Scientist: The target is a bacterial archease domain-containing protein, possibly just one domain of it, with this sequence: MKSYKILDHTADIGIEVCGKTKKEALANTVEAMFDLIADSENISVVQEKHLTITGADTADMLINLLREALYLFHADAWLCKRCEILELNDEKVAARVFGEPYAAKKHQLKMEIKAVTYHTLKIERVEKGWRARVIFDV

The starting design is a 92-residue minibinder: MEEYIEELKKEPDIRASYLAYFGYIYARKKGLKNFNSYDELALKYRFEFLELLGITPEEYEKIVEEEEKRYGEPNPYYRKVAKEFKEYKKRQ

The predicted pose of the binder on its target:
């Protein structure tokens, strides 16, 4: 079962992701982005990387977290399986990401994500927790 | 690193989202760490990046307009960058 919902919008791809806490919503969004890129079922936790992200507000921190994680794939061919938010405050997110290098015999790429956009970018409190909405340029 | 810049120069339909993402990466590669999108130094590197691509403030504004049309809504972040880029170039 996927932890996110594809939004019916434009030629680009939008997702809606929920979490019981703000930290969980952020982590789930990173994981969802990578499940769009490659089937998460086929990604193993072999390595761990640490990311420290700053931003002007939570939405800015979310987009910068996604950009840093996306760049691990674009620059280093590294696929994220799981994300854990260690610290979250008004200015900073500290995260651990777990995964492995891309291998053509193991990973079938599903979608090319070219960039994370600011369009409809939102992370907000909802009745049962937190909800993030992100549109990716594909 | 320089590979993505040369590939962007070949892109027939450069989108504001591409410019924002690769502008962020450019600043990171120049050594700026732990910055938000509105930091003065981050914006300076963003403008440097746009200049490397040969994009004028007028061309950038048109790219932003096309992005807003595509999504059917204004984008205050891209508009702020467009305004700041125009001012930055006037001071050159």
């Amino acid at each position: 079962m996927k932890s996110y919902k594809i939004l019916d919008h434009t030629a680009d791809i939008g997702i809606e992701v929920c979490g019981k806490t703000k930290k969980e919503a952020l982590a789930n969004t990173v994981e969802a982005m990578f499940d769009l890129i490659a089937d998460s079922e086929n990604i193993s936790v072999v390595q761990e990387k640490h990311l420290t992200i700053t931003g002007a507000d939570t939405a800015d921190m979310l987009i910068n977290l996604l950009r840093e994680a996306l760049y691990l794939f674009h620059a280093d061919a590294w696929l994220c399986k799981r994300c854990e938010i260690l610290e979250l405050n008004d200015e900073k997110v500290a995260a651990r990401v777990f995964g492995e290098p891309y291998a053509a015999k193991k990973h079938q790429l599903k979608m090319e994500i070219k960039a994370v956009t600011y369009h409809t970018l939102k992370i907000e409190r909802v009745e049962k927790g937190w909800r993030a909405r992100v549109i990716f340029d594909v | 690193m320089e590979e993505y810049i040369e590939e962007l120069k070949k892109e027939p339909d450069i989108r504001a989202s591409y410019l924002a993402y690769f502008g962020y990466i450019y600043a990171r590669k120049k050594g700026l760490k732990n910055f938000n999108s509105y930091d003065e130094l981050a914006l300076k590197y963003r403008f440097e990046f746009l200049e490397l691509l040969g994009i004028t403030p007028e061309e950038y504004e048109k790219i932003v307009e096309e992005e807003e049309k595509r999504y059917g809504e204004p984008n205050p972040y891209y508009r702020k960058v467009a305004k700041e880029f125009k001012e930055y170039k006037k001071r050159q």

Where on the target does it sit?

Colleague: Every structure and effect here is computed, with no experimental confirmation. The site spans a helical face of the target, including R67, E68, Y71 and H74, and the neighbouring strands and loops, including D12, T54, Y118, H119 and D137. The binder's second helix lies across it, the following loop runs past target T54, and the fourth and fifth helices meet target Y118 and H119. Both chains have a Y71; substitutions always refer to the binder.

Scientist: What's the verdict on S17->Q/E73->L?

Colleague: Unfavourable, with far weaker predicted binding than the starting design. Binder S17, in the second helix, rests against target T117 and hydrogen-bonds to D137, while binder loop residue E73 bonds to the backbone of target T120. The mutant has no reliable modelled placement. Glutamine may be too long for the serine's space, and leucine cannot make a side-chain hydrogen bond, but their effects can't be separated.

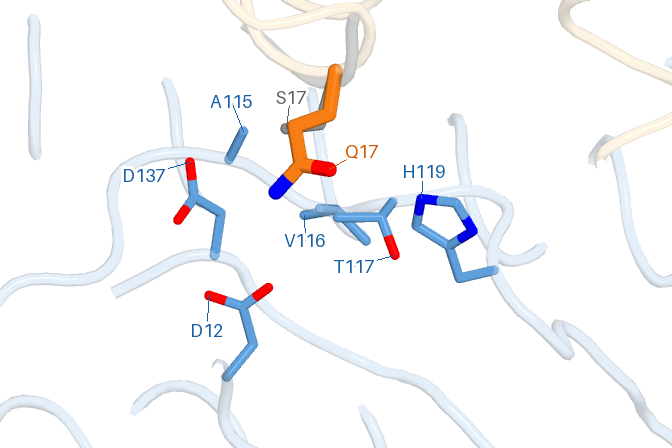
S17->Q is shown with the old side chain in gray, the new one in orange, and target residues including T117, H119 and D137 in blue. The close-ups each come from a single predicted structure, whose polar contacts are dashed; the text follows the consensus of the predictions, so the two can differ.

Scientist: True or false: A20->Y would cost the binder some of its binding to the target.

Colleague: True, some binding is predicted to be lost. Binder A20, in the second helix, only grazes target R67, whereas tyrosine lies against both R67 and Y118. The added contact doesn't help, perhaps because a bulky ring fits awkwardly where the helix comes close to the target.

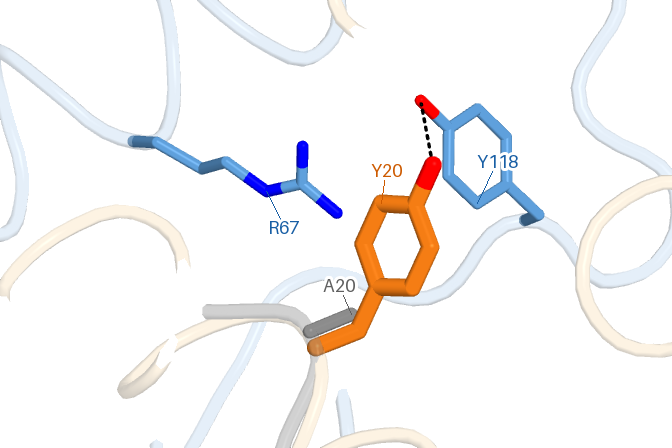
A20->Y is shown beside target R67 and Y118.

Scientist: Does S17->T/Y21->M/Y71->L raise, lower or preserve binding?

Colleague: It lowers predicted binding sharply. Besides altering S17, it removes binder Y21, whose ring projects from the second helix among target R67, L70, H74 and A115, hydrogen-bonding to H74 and the backbone of target Y71. Binder Y71, in the fourth helix, bonds to target D12 and leans on H119 and I135. The new contacts are too uncertain to describe. Losing the rings is a plausible cause, though threonine's extra methyl could also matter.

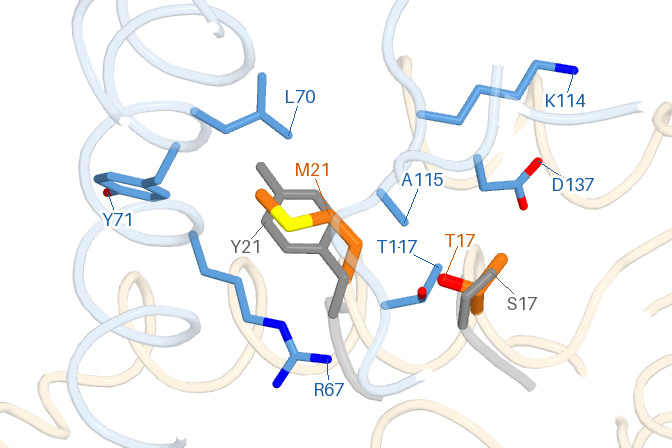
Y21->M and S17->T are shown with target residues including R67, L70, T117 and D137.

Scientist: Should K29->Y/N75->R/Y78->H be considered a gain-of-binding mutant?

Colleague: No, it is expected to lose a great deal of binding. Binder K29, in the second helix, touches and hydrogen-bonds to target Y71. Binder N75, in a loop, meets target H119, and binder Y78, in the fifth helix, covers target Y118 and H119. Separate patches change together and no dependable complex emerges, so no single substitution can be blamed.

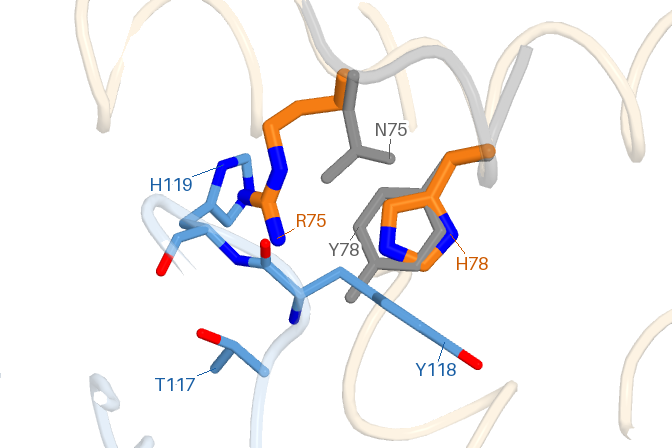
N75->R and Y78->H are laid onto the earlier design's pose beside target T117, Y118 and H119.

Scientist: Any binding penalty from Y21->W/Y24->I/Y38->E?

Colleague: Yes, a heavy predicted penalty. Binder Y24, a helical turn beyond Y21, lies along target N64, R67 and E68 and hydrogen-bonds to E68, while binder loop residue Y38 touches target A56. The mutant can't be placed with confidence. Tryptophan may overfill the space at position 21, isoleucine lacks tyrosine's reach and hydroxyl, and glutamate puts a charge where a ring met alanine. Any of these could contribute.

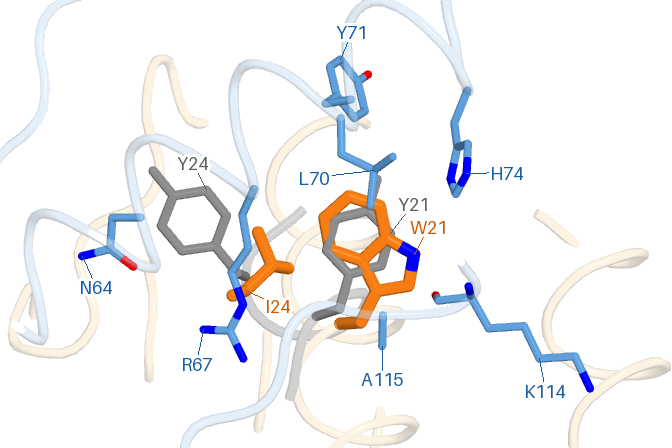
Y21->W and Y24->I are shown with target residues including N64, R67, L70 and H74.

Scientist: Can Y71->F be regarded as beneficial for engaging the target?

Colleague: No, it is predicted to be inconsequential, so the starting design remains the current lead. Phenylalanine still rests on target H119 and I135 but lacks the hydroxyl that bonded to D12. Meanwhile, binder R70 gains salt bridges to target D12 and D137. The hydroxyl seems dispensable, although those bridges may be compensating.

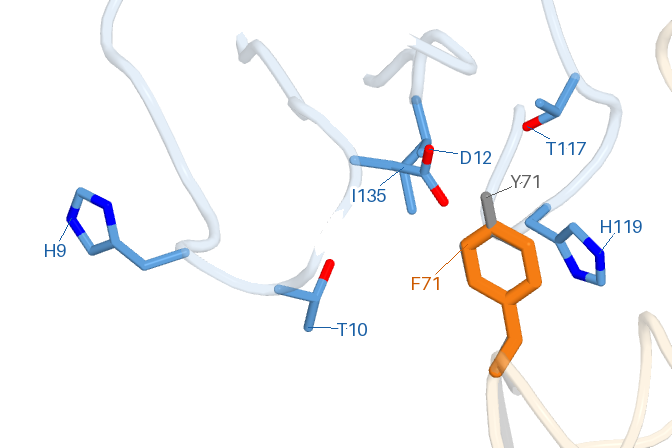
Binder Y71->F is shown with target residues including D12, H119 and I135.

Scientist: What's the verdict on Y21->K/N36->S/Y38->M?

Colleague: Unfavourable, with much weaker computed binding. Binder N36 and Y38 ordinarily fit against the target loop, N36 at G55 and A56, and Y38 at A56. Where their replacements would sit is unresolved. Lysine at binder position 21 would swap a broad ring for a positive charge near target R67, which looks unsuitable, but the loop substitutions may share responsibility.

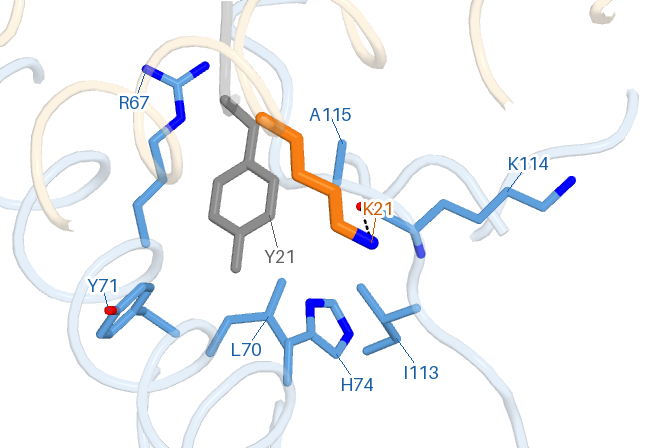
Y21->K is shown with target residues including R67, L70, H74 and A115.

Scientist: True or false: R15->I/Y71->F/Y78->W would cost some binding.

Colleague: True, and the predicted loss is large. Binder loop residue R15 forms salt bridges with target D12 and D137, which isoleucine cannot do, and tryptophan enlarges the ring facing target Y118 and H119. There is no trustworthy arrangement to inspect. Since Y71->F alone is neutral, suspicion falls on the other substitutions or on the combination.

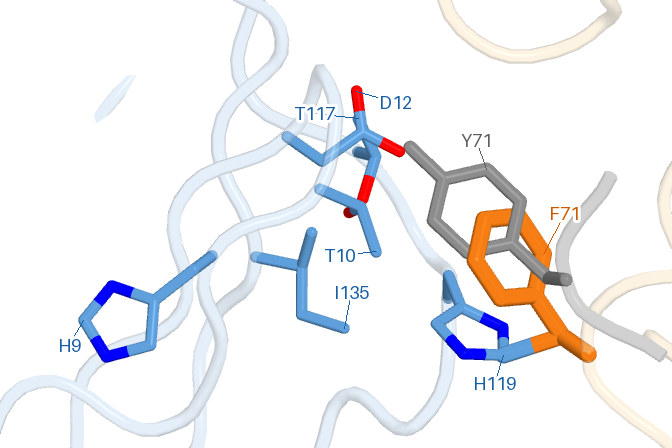
Binder Y71->F is shown near target residues including D12, T117, H119 and I135.

Scientist: Does Y4->F/F35->Q/Y71->F raise, lower or preserve binding?

Colleague: It raises predicted binding, and this mutant becomes the current lead. Binder position 4, in the first helix, goes from no steady contact to brushing target Y71. In the binder's loop, Q35 keeps the backbone hydrogen bond to target T54 and adds one to N64. Binder F71 again stays on target H119 and I135 without the bond to D12. Because the new bond uses Q35's backbone, glutamine may help by letting the loop settle differently, but its contribution isn't isolated.

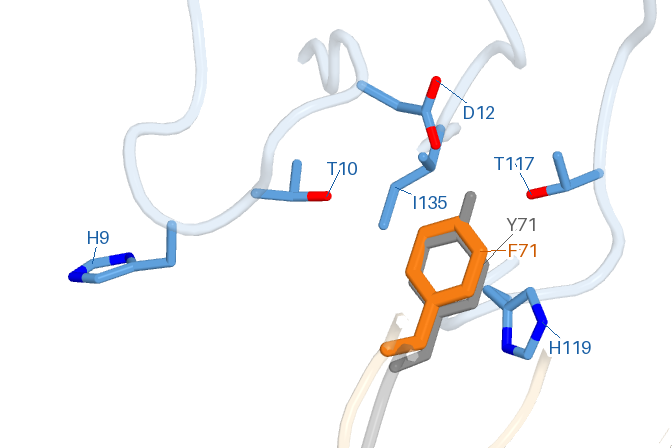
Binder Y71->F is shown among target H9, T10, D12, T117, H119 and I135.

Scientist: Should R15->H/Y21->G/E67->K count as a gain-of-binding mutant?

Colleague: No, its modelled binding falls far below the current lead's. Histidine is shorter than R15 and mostly uncharged, a poor partner for target D12 and D137. Glycine removes the whole Y21 side chain and can loosen a helix. Lysine reverses the charge of binder E67, which hydrogen-bonds to target H119 from the fourth helix. All are possible causes, as the mutant's position on the target is uncertain.

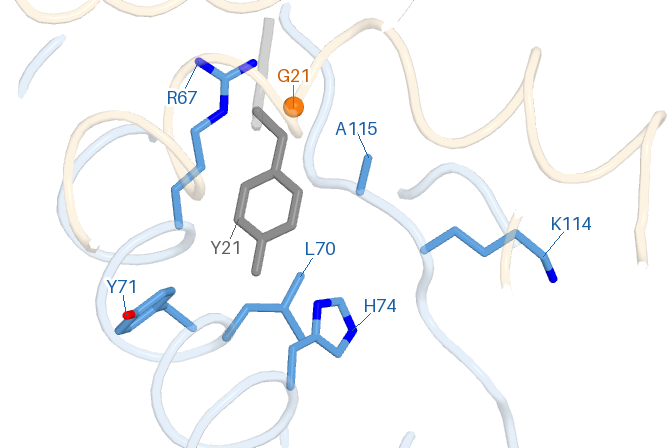
Y21->G is shown with target residues including R67, L70, Y71 and H74.

Scientist: Any binding penalty from N36->G/F71->L?

Colleague: Yes, a penalty is predicted. Glycine trades N36's fit against target G55 and A56 for a backbone hydrogen bond to T54. Leucine keeps target H119 but no longer reaches I135. Elsewhere, binder Q35 loses its bond to target N64. Around target H119, binder E67 loses its packing and N75 its hydrogen bond, although E73 gains both kinds of contact. Either rearranged patch could account for the decline.

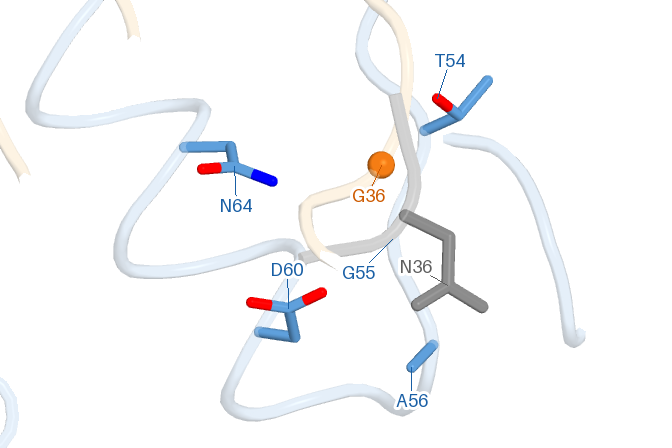
N36->G is shown with target T54, G55, A56, D60 and N64.

Scientist: Can Y24->N be regarded as beneficial?

Colleague: No, it is predicted to be severely detrimental. This substitution alone leaves the binder without a convincing bound position. Asparagine can hydrogen-bond, but it is probably too short to reproduce the way tyrosine spans target N64, R67 and E68 while bonding to E68.

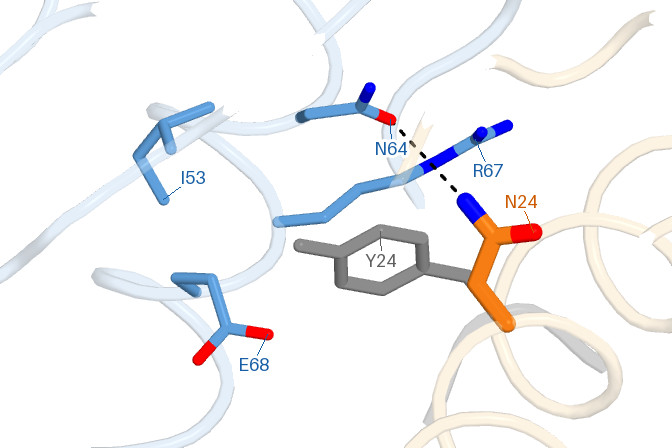
Y24->N is shown with target I53, N64, R67 and E68.

Scientist: What's the verdict on A20->S/E40->P?

Colleague: Favourable: predicted binding improves, and both substitutions join the current lead. Serine turns alanine's faint touch on target R67 into a hydrogen bond, and binder Y78 gains a bond to the backbone of target Y118. A small polar group may suit a space where tyrosine fares poorly. Binder position 40, in the third helix, has no steady target contact before or after, but proline could shape the nearby loop, so serine can't take sole credit.

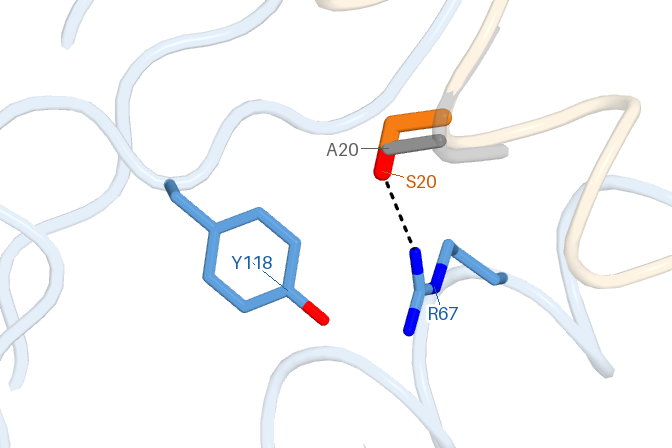
A20->S is shown beside target R67 and Y118.

Scientist: True or false: I25->L would cost the binder some binding.

Colleague: True, computed binding is weaker. Either side chain sits against target Y71 from the second helix, and the mutant even adds contacts from binder S17 and Y18 to target D137. The contacts don't explain this loss.

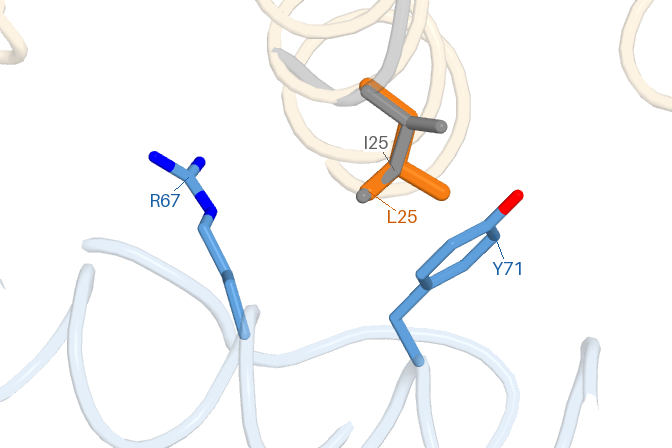
I25->L is shown beside target R67 and Y71.

Scientist: Does S17->H/Y18->W/N34->S raise, lower or preserve binding?

Colleague: It greatly lowers expected binding. Histidine keeps S17's contacts and also presses on target H119 and D137. Next along the helix, tryptophan exchanges Y18's contact with target K114 for a hydrogen bond to D137. Binder loop position 34 goes from skimming target T54 to bonding with the T52 backbone.

Binder R28, N36 and Y77 gain contacts too, but R15 loses its salt bridge to target D137, Y24 leaves target N64, and N36 leaves target A56. The larger rings may displace interactions worth more than those they add.

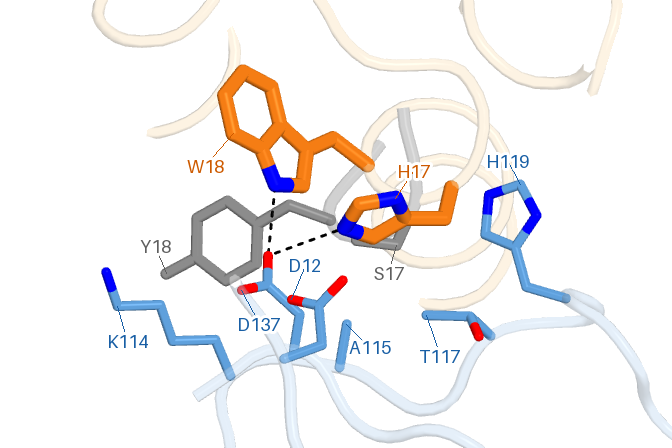
S17->H and Y18->W are shown with target residues including K114, T117, H119 and D137.

Scientist: Should Y18->Q be considered a gain-of-binding mutant?

Colleague: Yes, it gains predicted binding and becomes the current lead. In the preceding lead, binder Y18 simply lies against target K114. Glutamine keeps that contact and adds a hydrogen bond to target D137. That bond also appears in weaker mutants with tyrosine or tryptophan here, so the advantage may be that a slim, flexible amide makes it without disturbing its neighbours.

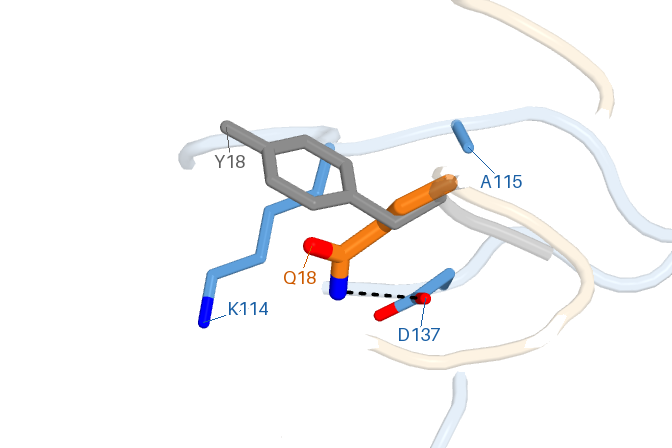
Y18->Q is shown with target K114, A115 and D137.

Scientist: Any binding penalty from P74->E?

Colleague: None is predicted, and no bonus either, so the current lead keeps proline. Neither residue makes lasting contact with the target from this binder loop, which probably explains the tolerance.

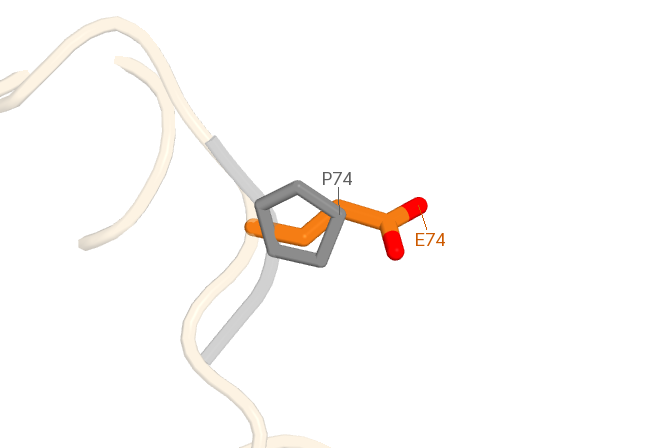
P74->E is shown with no target residue close enough to be drawn.

Scientist: Can N75->S be regarded as beneficial for engaging the target?

Colleague: No, modelled binding is about the same, and the substitution isn't kept. Binder N75 touches and hydrogen-bonds to target H119. The shorter serine gives up those contacts, and binder Y78 also comes away from H119. They seem expendable here, perhaps because binder E67 and F71 still engage that histidine.

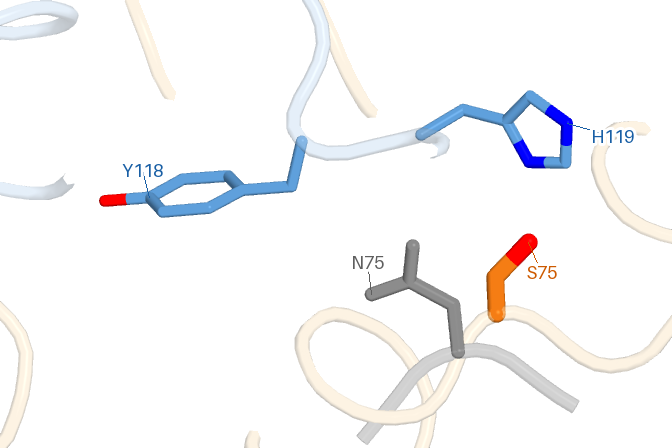
N75->S is shown with target Y118 and H119.

Scientist: Which design is best overall?

Colleague: The one carrying Y4->F/Y18->Q/A20->S/F35->Q/E40->P/Y71->F, which has a confidently modelled interface and far better predicted binding than the start: MEEFIEELKKEPDIRASQLSYFGYIYARKKGLKNQNSYDPLALKYRFEFLELLGITPEEYEKIVEEEEKRFGEPNPYYRKVAKEFKEYKKRQ

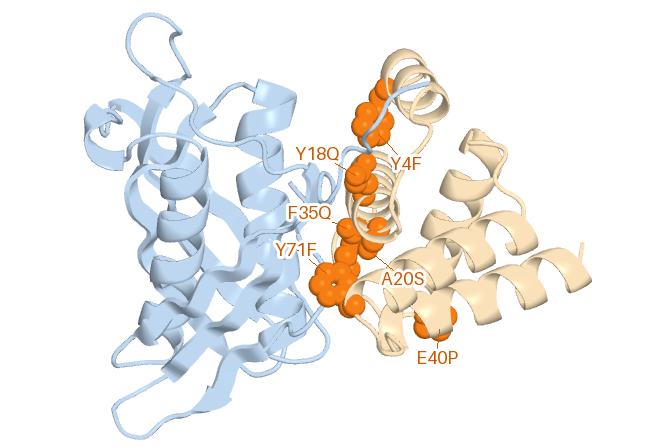
The whole final complex is shown with the target in pale blue, the binder in pale orange, and side chains that differ from the start as orange spheres.

Scientist: So what does this target want from a binder?

Colleague: The predictions favour a second helix that lays aromatic rings on the target's helical face. The evidence is clearest for binder Y24, beside target N64, R67 and E68. Binder Y21 also looks important, although it is only ever replaced alongside other residues. Against target Y71, isoleucine is preferred to leucine at binder position 25.

Around those rings, the favoured design is polar: binder R15 pairs with target D12 and D137, binder S17 and Q18 bond to D137, and binder S20 bonds to target R67. The binder's loop uses the backbones of Q35 and S37 to hold target T54, N64 and D60. Aromatic binder residues F71, Y77 and Y78 cover the target's Y118, H119 and I135 patch, with no hydroxyl needed at position 71.

The predictions argue against swapping Y24 for a short side chain or putting a large ring at position 20. Less directly, since the evidence comes from combined substitutions, they discourage enlarging S17, removing R15's charge, or giving up the rings at binder positions 21 and 71. Extra contacts alone do not ensure better predicted binding.